# A nanobody against a CMP/dCMP-type deaminase domain-containing protein

A loop glutamate, pressed against a methionine and a tyrosine of the starting nanobody, marked the binding site on this CMP/dCMP-type deaminase domain-containing protein. The site also took in a leucine-bearing helix, a short strand and a second acidic loop.

Target sequence: MADETIVLNQLDEARLARQLKWDRRFLEIAQKVADWSKDPSTKVGTIIIDRNNRLVSTGYNGFPQGVLDLPERYNDRNAKYSMIIHSELNAIIFAKRDLRGYTLYSYPLQPCDRCAGPIIQTGIKRCVAPPCPPDKDTRWQKSFQVAQTMFKEAGVRLDLIELSPKYLGGISA

Starting nanobody: EVQLVESGGGVVQPGGSLRLSCVASRIPFRYYMFAWYRQTPGNQRDWLATIYSDGYTRYADSVKGRFTVSRDNAKNTVYLQMNSLRPEDTALYYCRDMNLGYWGQGTLVTVSS

Computed backbone of the complex, before any changes:
Amino acid sequence: MADETIVLNQLDEARLARQLKWDRRFLEIAQKVADWSKDPSTKVGTIIIDRNNRLVSTGYNGFPQGVLDLPERYNDRNAKYSMIIHSELNAIIFAKRDLRGYTLYSYPLQPCDRCAGPIIQTGIKRCVAPPCPPDKDTRWQKSFQVAQTMFKEAGVRLDLIELSPKYLGGISA
Amino acid sequence: EVQLVESGGGVVQPGGSLRLSCVASRIPFRYYMFAWYRQTPGNQRDWLATIYSDGYTRYADSVKGRFTVSRDNAKNTVYLQMNSLRPEDTALYYCRDMNLGYWGQGTLVTVSS
């Protein structure tokens, strides 16, 4: 009797390895998109990928197009919070197309509870982001747990995939 | 079904050492990152250390220099080497799969003087 569990595990591992390779590539693009943000403290980037691994949209957090990027607005927490659009929302809005079945990549953190709703309503089926660093922010833990609950109930898969700091800081070529 | 099983807890004198193990099953272990946490009664779980799939590590300030996280991909096992143990290290120790979010059952460490 052959051990079909060993064979199935090897096939699942190969599929996961290919998925992780592409997920890391797309998270690196989201990281580069995040660098375009003018927010001096929090830079977030999002990309949206179709079912064929094609880039459909990008977004970073920032003020709406045409709203002036005045330094005093970025220095005033109330003004910034009121005017800023999250990277996920920008990517969704700029896509200008049906997003059903697509995958959203967010860097450096998963979508918050306020972005989870719009993501669900687009029909996006999968979100990918790094895990929240456990040493960095317990204040966001509740929002992220709410978002995870919403995604699970709505059938949106959330995959937490880390880009190692060794990878990000150590490689040129 | 994913399972994480911690072991190696026990009673040790202050200044002593213990090595905890966390065996993961039904998970593509070599591609995933893991973390160790600990918990005292009535408190939230405190993060201690993280190990990435490529072996990169990070530590909480409270344990840096005393604790070392490592992994053995051939055995699907994450380790926590705890040296120079103090009474305040007494806690229930958990490992966690950071990609899927699963927790182990915990292993008790008691540092008694």
């Amino acid at each position: 009797m052959a051990d079909e569990t060993i064979v199935l595990n090897q096939l699942d591992e190969a599929r996961l390895a290919r998925q992780l390779k592409w997920d890391r590539r797309f998270l690196e693009i989201a990281q580069k998109v995040a660098d375009w943000s003018k927010d001096p403290s929090t830079k977030v980037g999002t990309i949206i990928i179709d079912r064929n691994n094609r880039l459909v949209s990008t977004g970073y957090n920032g003020f709406p197009q045409g709203v002036l990027d005045l330094p005093e607005r970025y220095n005033d927490r109330n003004a910034k919070y009121s005017m800023i659009i999250h990277s996920e929302l920008n990517a969704i809005i700029f896509a200008k197309r049906d997003l059903r079945g697509y995958t959203l990549y967010s860097y450096p953190l998963q979508p918050c509870d306020r972005c989870a709703g719009p993501i669900i309503q687009t029909g996006i089926k999968r979100c990918v982001a790094p895990p929240c660093p456990p040493d960095k922010d317990t204040r966001w833990q509740k929002s992220f747990q709410v978002a995870q609950t919403m995604f699970k109930e709505a059938g949106v898969r959330l995959d937490l995939i880390e880009l190692s700091p060794k990878y990000l800081g150590g490689i040129s070529a | 079904e994913v399972q994480l099983v911690e072991s190696g807890g026990g009673v040790v004198q202050p200044g002593g050492s213990l090595r905890l193990s966390c065996v993961a099953s039904r998970i593509p272990f070599r591609y995933y990152m893991f973390a160790w946490y600990r918990q005292t009664p009535g408190n939230q779980r405190d993060w201690l250390a993280t190990i990435y799939s490529d072996g990169y590590t990070r530590y909480a300030d409270s344990v840096k220099g005393r604790f070392t996280v490592s992994r053995d991909n051939a055995k699907n096992t994450v380790y926590l080497q705890m040296n120079s143990l103090r009474p305040e290290d007494t806690a229930l120790y958990y490992c966690r799969d950071m990609n899927l979010g699963y927790w182990g059952q915990g292993t008790l460490v008691t540092v008694s003087s």

Each reported effect rests on a computed assessment of a predicted structure, not on measurement. Numbering is sequential along each chain and follows no antibody scheme, making that glutamate Glu162. Every change was made to the working design, meaning the best so far.

1. P28F/R58K changed the binder's Pro28 in CDR1, which lay against target Leu16, and Arg58 in CDR2, which formed a salt bridge with target Asp135. The variant was predicted to be an improved binder and became the working design. Phe28 covered target Asp12, Glu13 and Leu16, while Lys58 held no lasting contact. Binder Tyr31 gained a hydrogen bond to Glu13, and binder Ser53 lost one to Arg24. The ring's wider coverage of the helix probably helped, although neither change was tested alone.

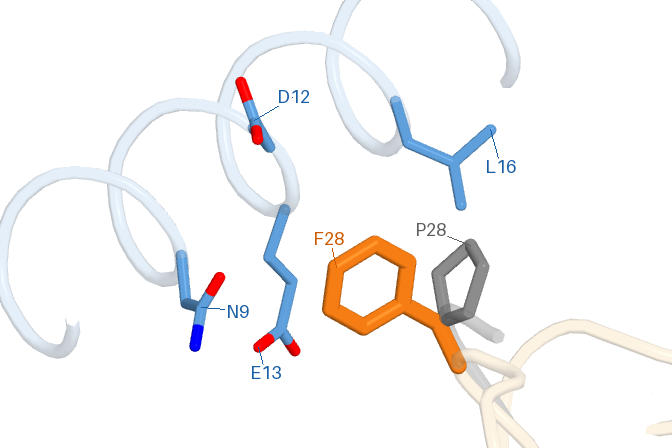
P28F beside target Asp12, Glu13 and Leu16, with the old side chain gray, the new one orange and target residues blue. The close-ups each come from a single predicted structure, whose polar contacts are dashed; the text counts only contacts that most of the models share.

2. Y52E/S53A replaced two CDR2 residues: Tyr52, which rested on target Glu162, Ser164 and Pro165, and Ser53, which hydrogen-bonded to Glu162. The predicted verdict was strongly destabilizing for binding. No reliable pose emerged. Placing a carboxylate near Glu162 while removing a hydroxyl partner plausibly turned attraction into repulsion.

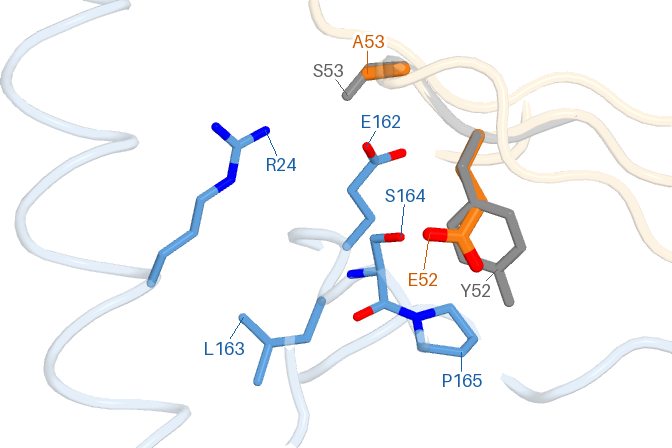
Y52E/S53A laid onto the earlier design's pose, near target Glu162, Ser164 and Pro165.

3. R30Q/Y32W/S53L/Y56R spanned CDR1 and CDR2. Arg30 had paired with target Glu13, Tyr32 had grazed Leu16 and Glu162, Ser53 had bonded to Glu162, and Tyr56 had lain against Pro165 and Lys166. As modelled, the changes made the binder far inferior to the working design. It could not be placed with confidence, and the loss could not be assigned to any one change.

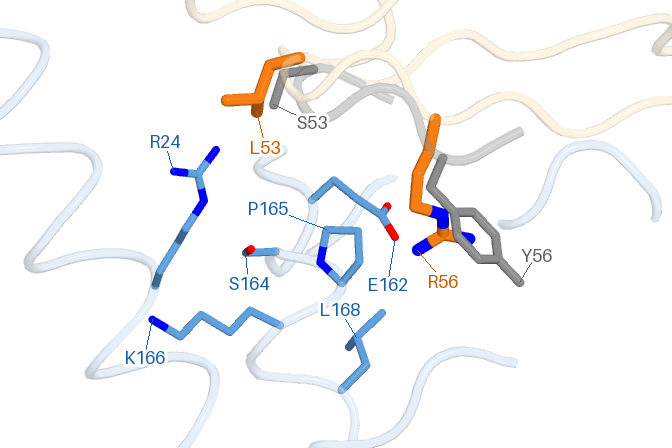
Y56R and S53L near target Arg24, Glu162, Pro165 and Lys166.

4. M33A/N99S shortened Met33 in CDR1, which touched target Pro131 and Glu162 and bonded to the latter through its backbone, and Asn99 in CDR3, which hydrogen-bonded to the backbone of target Leu160. The pair left predicted binding about the same and was not kept. Ala33 retained only the packing against Glu162, while Ser99 preserved the bond to Leu160. Both positions apparently tolerated smaller side chains.

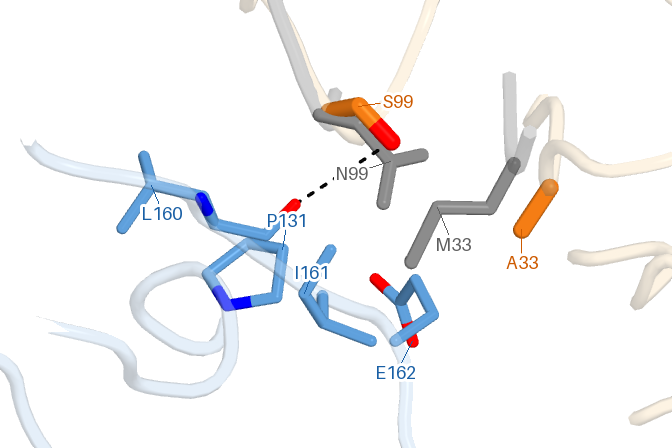
M33A/N99S with target Pro131, Leu160 and Glu162.

5. Y52R exchanged the CDR2 ring lying on target Glu162, Ser164 and Pro165 for a cation. The variant behaved in prediction as a compromised binder and was set aside. Arg52 formed a salt bridge with Glu162 and reached target Leu168, and binder Lys58 paired with Asp135, but binder Asp54 lost its hydrogen bond to Ser164. The new ion pairs seemingly did not repay the loss of that bond and the ring's packing.

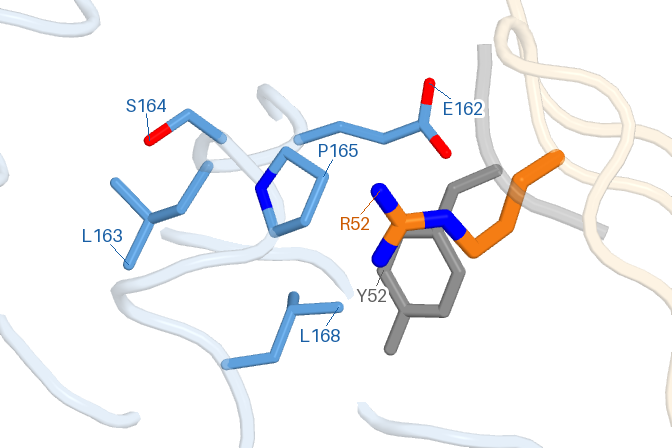
Y52R among target Glu162, Ser164, Pro165 and Leu168.

6. Y31P/Y52Q replaced Tyr31 in CDR1, which bonded to target Glu13 and also covered Leu16, Ala17 and Leu20, together with Tyr52 on the target's Glu162 loop. The computed effect was severely destabilizing for binding. No trustworthy pose remained. Losing both aromatic surfaces was a likely cause, and proline may also have distorted CDR1.

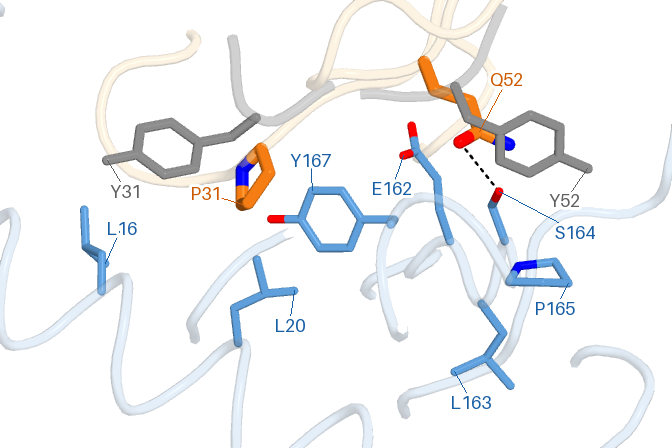
Y31P/Y52Q with target Leu16, Leu20, Glu162 and Pro165.

7. Y56R changed only the CDR2 tyrosine resting against target Pro165 and Lys166. The resulting binder was expected to be far inferior to the working design. Its placement was uncertain, but arginine presumably gave up ring packing and brought positive charge close to Lys166. This change alone could have accounted for the outcome of design 3.

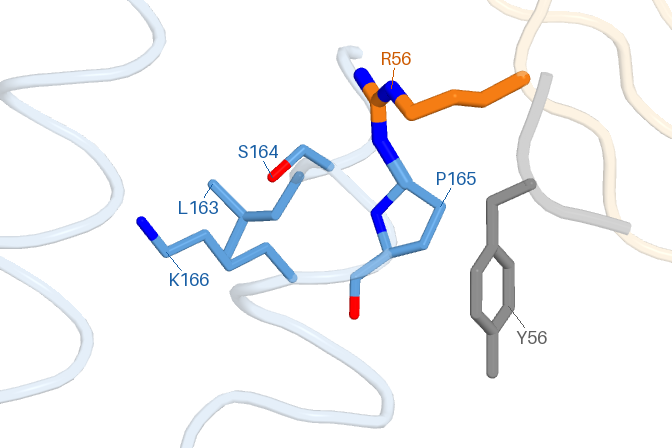
Y56R beside target Pro165 and Lys166.

8. Y32N/Y56I altered binder Tyr32, in glancing contact with target Leu16 and Glu162, and again Tyr56, on Pro165 and Lys166. The pair reduced predicted binding and was dropped. Asn32 only brushed Glu162, whereas Ile56 kept both neighbours. A branched hydrocarbon may have been an imperfect substitute for the ring, though the cost could equally have arisen at position 32.

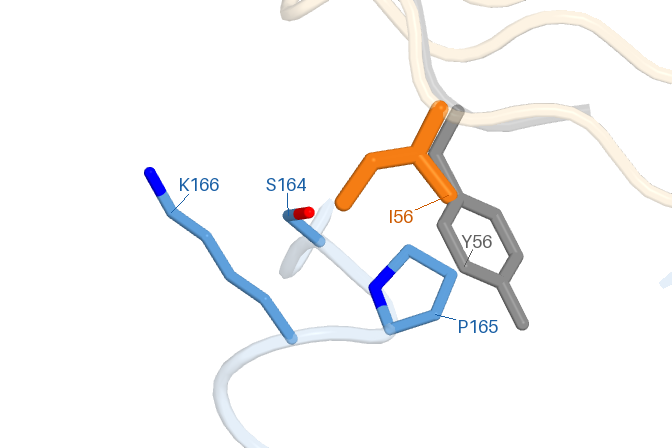
Y56I beside target Ser164, Pro165 and Lys166.

9. Y52R/N99S/L100R/G101L combined replacement of Tyr52, on the target's Glu162 loop, with three CDR3 changes. Asn99 had bonded to the backbone of target Leu160, while Leu100 and Gly101 had no stable partners. The variant was modelled as an improved binder, and all four changes entered the working design.

The pose shifted. Arg100 formed a salt bridge with target Asp159, bonded to the Leu158 backbone and lay against Arg157 despite their like charges. Leu101 met target Gln148 and Leu160, and Ser99 bonded to Leu160 backbone to backbone. Binder Arg52 and Lys58 paired with Glu162 and Asp135, respectively. The binder gave up the hydrogen bonds from Met33 to Glu162 and Asp54 to Ser164, along with Tyr56's packing on Pro165. Since Y52R alone had been unfavourable and N99S had belonged to a neutral pair, the new grip of Arg100 and Leu101 on the strand was the likeliest explanation, though it was not isolated.

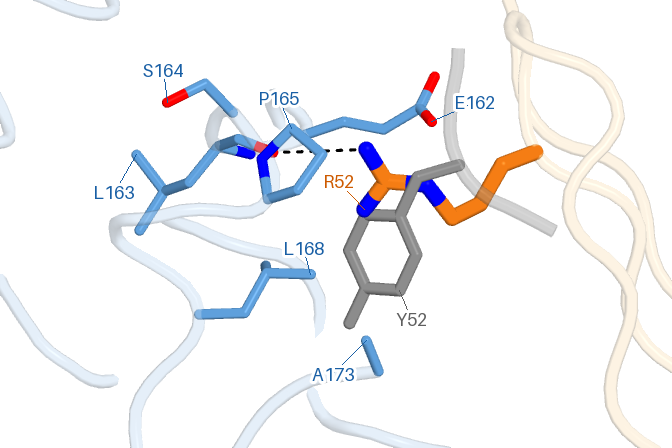
Y52R with target Glu162, Pro165 and Leu168.

10. S99M/L101M replaced binder Ser99, backbone-bonded to target Leu160, and Leu101, seated against Gln148 and Leu160. The prediction judged the pair destabilizing for binding. Both methionines kept those contacts, and binder Phe28 additionally reached target Asn9, so the contacts did not explain the decline. Ordering two flexible side chains may have carried a cost.

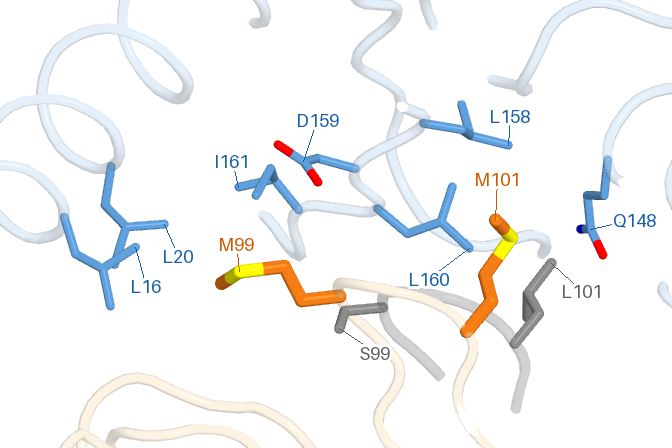
S99M/L101M near target Gln148 and Leu160.

11. F28P/K58P/S99I/L101S affected all three CDRs. Phe28 had covered the target helix, Lys58 had paired with Asp135 and touched Ala173, Ser99 had bonded to Leu160, and Leu101 had met Gln148 and Leu160. The computed result was a binder far inferior to the working design. No dependable pose was found. Lost nonpolar surface, a lost ion pair and backbone strain from proline could all have contributed.

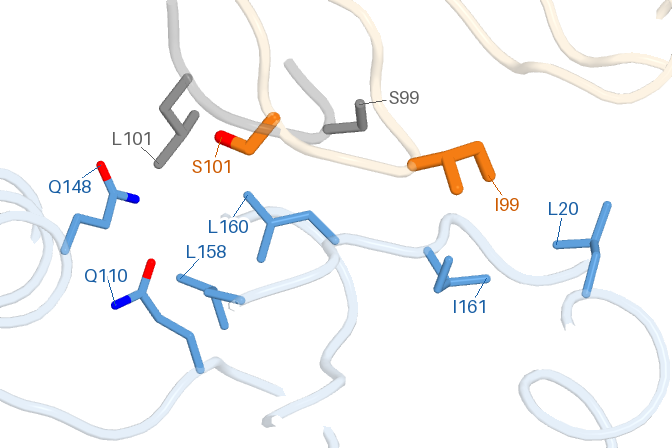
S99I and L101S near target Gln148, Leu158 and Leu160.

12. F29L changed a CDR1 phenylalanine that had no persistent contact with the target. It greatly boosted predicted binding and was carried into the working design. Leu29 likewise stayed off the target, but binder Met33 regained its backbone hydrogen bond to Glu162, and binder Arg100 added packing against Asp159. The effect was presumably indirect, with the smaller residue perhaps letting CDR1 settle more favourably.

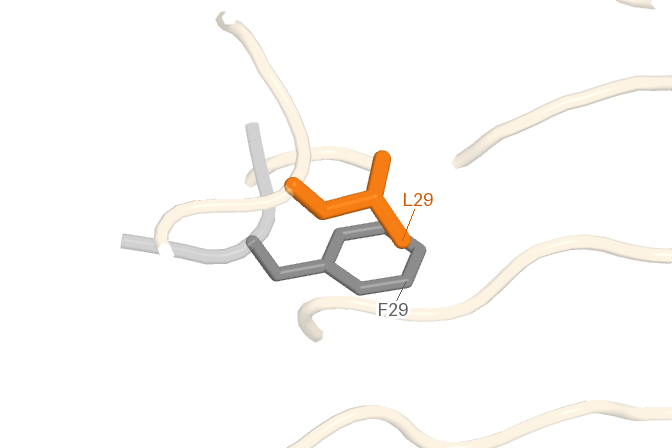
F29L, with no target residue near enough to be drawn.

13. F28R/Y32P/S53Y/S99V replaced binder Phe28, on target Asp12, Glu13 and Leu16; Tyr32, on Leu16; Ser53, bonded to Glu162; and Ser99, bonded to Leu160. The variant was predicted to be a badly compromised binder. In a shifted pose, Arg28 and Pro32 made no lasting contact, Tyr53 kept only the backbone bond, and Val99 scarcely reached Leu160. Binder Tyr31 lost its hold on Glu13 and Leu16, while binder Met33 and Ala35 met Pro134. Release of the helix probably accounted for much of the loss.

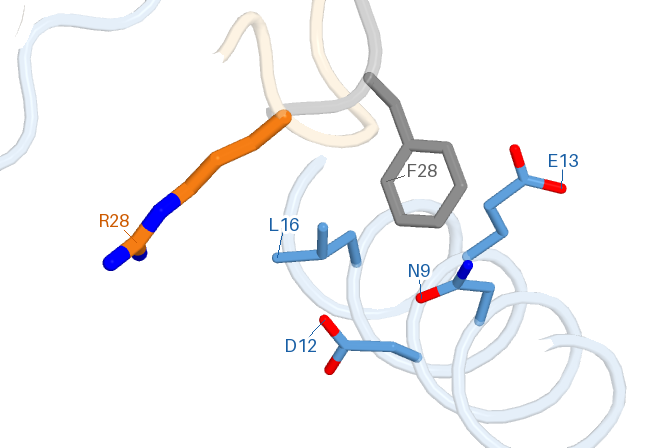
F28R beside target Asp12, Glu13 and Leu16.

14. R30K replaced the CDR1 arginine paired with target Glu13. The predicted verdict was neutral for binding, and Arg30 stayed. Lysine formed the same salt bridge, suggesting that charge mattered more than the shape of the group carrying it.

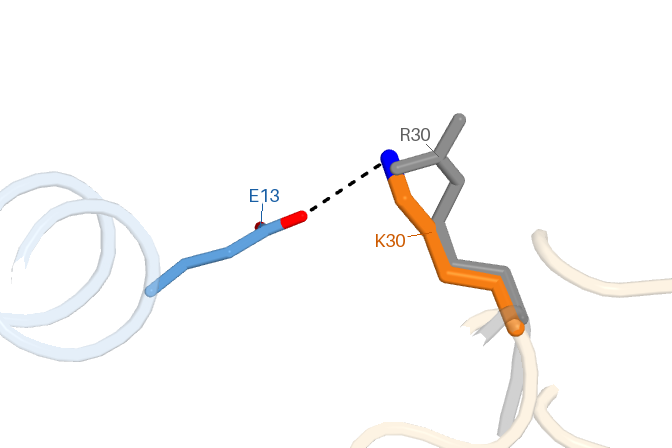
R30K beside target Glu13.

15. K58R restored the original CDR2 residue in place of a lysine that touched and paired with target Asp135, near Lys136. The binder was expected to be on par with the working design, which kept Lys58. Arginine retained both the salt bridge and the nearby like charge, so either cation appeared to serve.

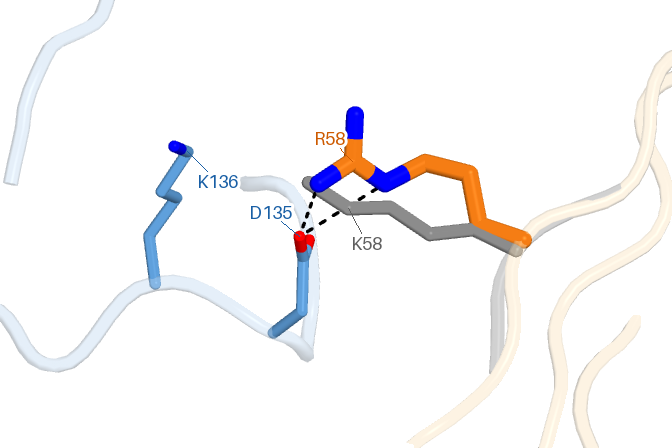
K58R beside target Asp135 and Lys136.

Design 12 was the best overall, carrying P28F/F29L/Y52R/R58K/N99S/L100R/G101L. It was predicted to bind far better than the starting nanobody, through a confidently modelled interface.

Final nanobody: EVQLVESGGGVVQPGGSLRLSCVASRIFLRYYMFAWYRQTPGNQRDWLATIRSDGYTKYADSVKGRFTVSRDNAKNTVYLQMNSLRPEDTALYYCRDMSRLYWGQGTLVTVSS

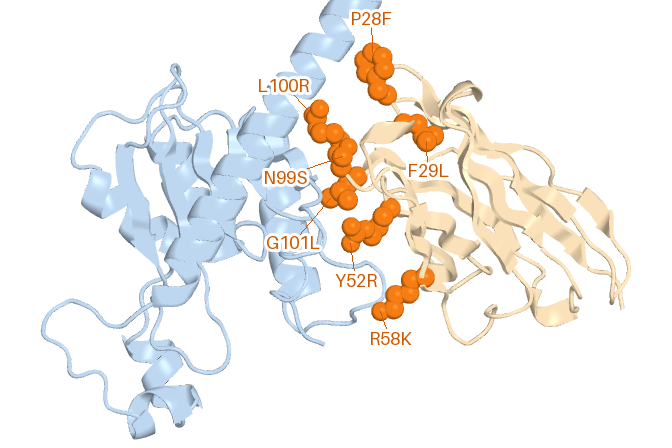
The final complex, with the target pale blue, the binder pale orange and side chains that differ from the start as orange spheres.

The predictions favoured aromatic side chains at binder positions 28 and 31 over the target helix around Leu16, supported by Tyr32. They favoured cations opposite the target's acids: arginine or lysine at 30 for Glu13 and at 58 for Asp135, and arginine at 100 for Asp159. Along the strand, the preferred binder combined Arg100 with a small serine at 99 and a leucine at 101. Target Glu162 was held by Met33, Ser53 and Arg52, although that arginine was favoured only alongside the CDR3 changes. Binder Trp47 and Met98, never varied, covered Pro134, and behind the interface leucine was preferred to phenylalanine at 29.

The predictions disfavoured arginine at 56 while that position faced target Lys166. With less certainty, because the changes came in groups, they also argued against an acid facing Glu162, prolines at contacting positions in CDR1 and CDR2, bulkier residues at 99, and removal of the rings that covered the helix.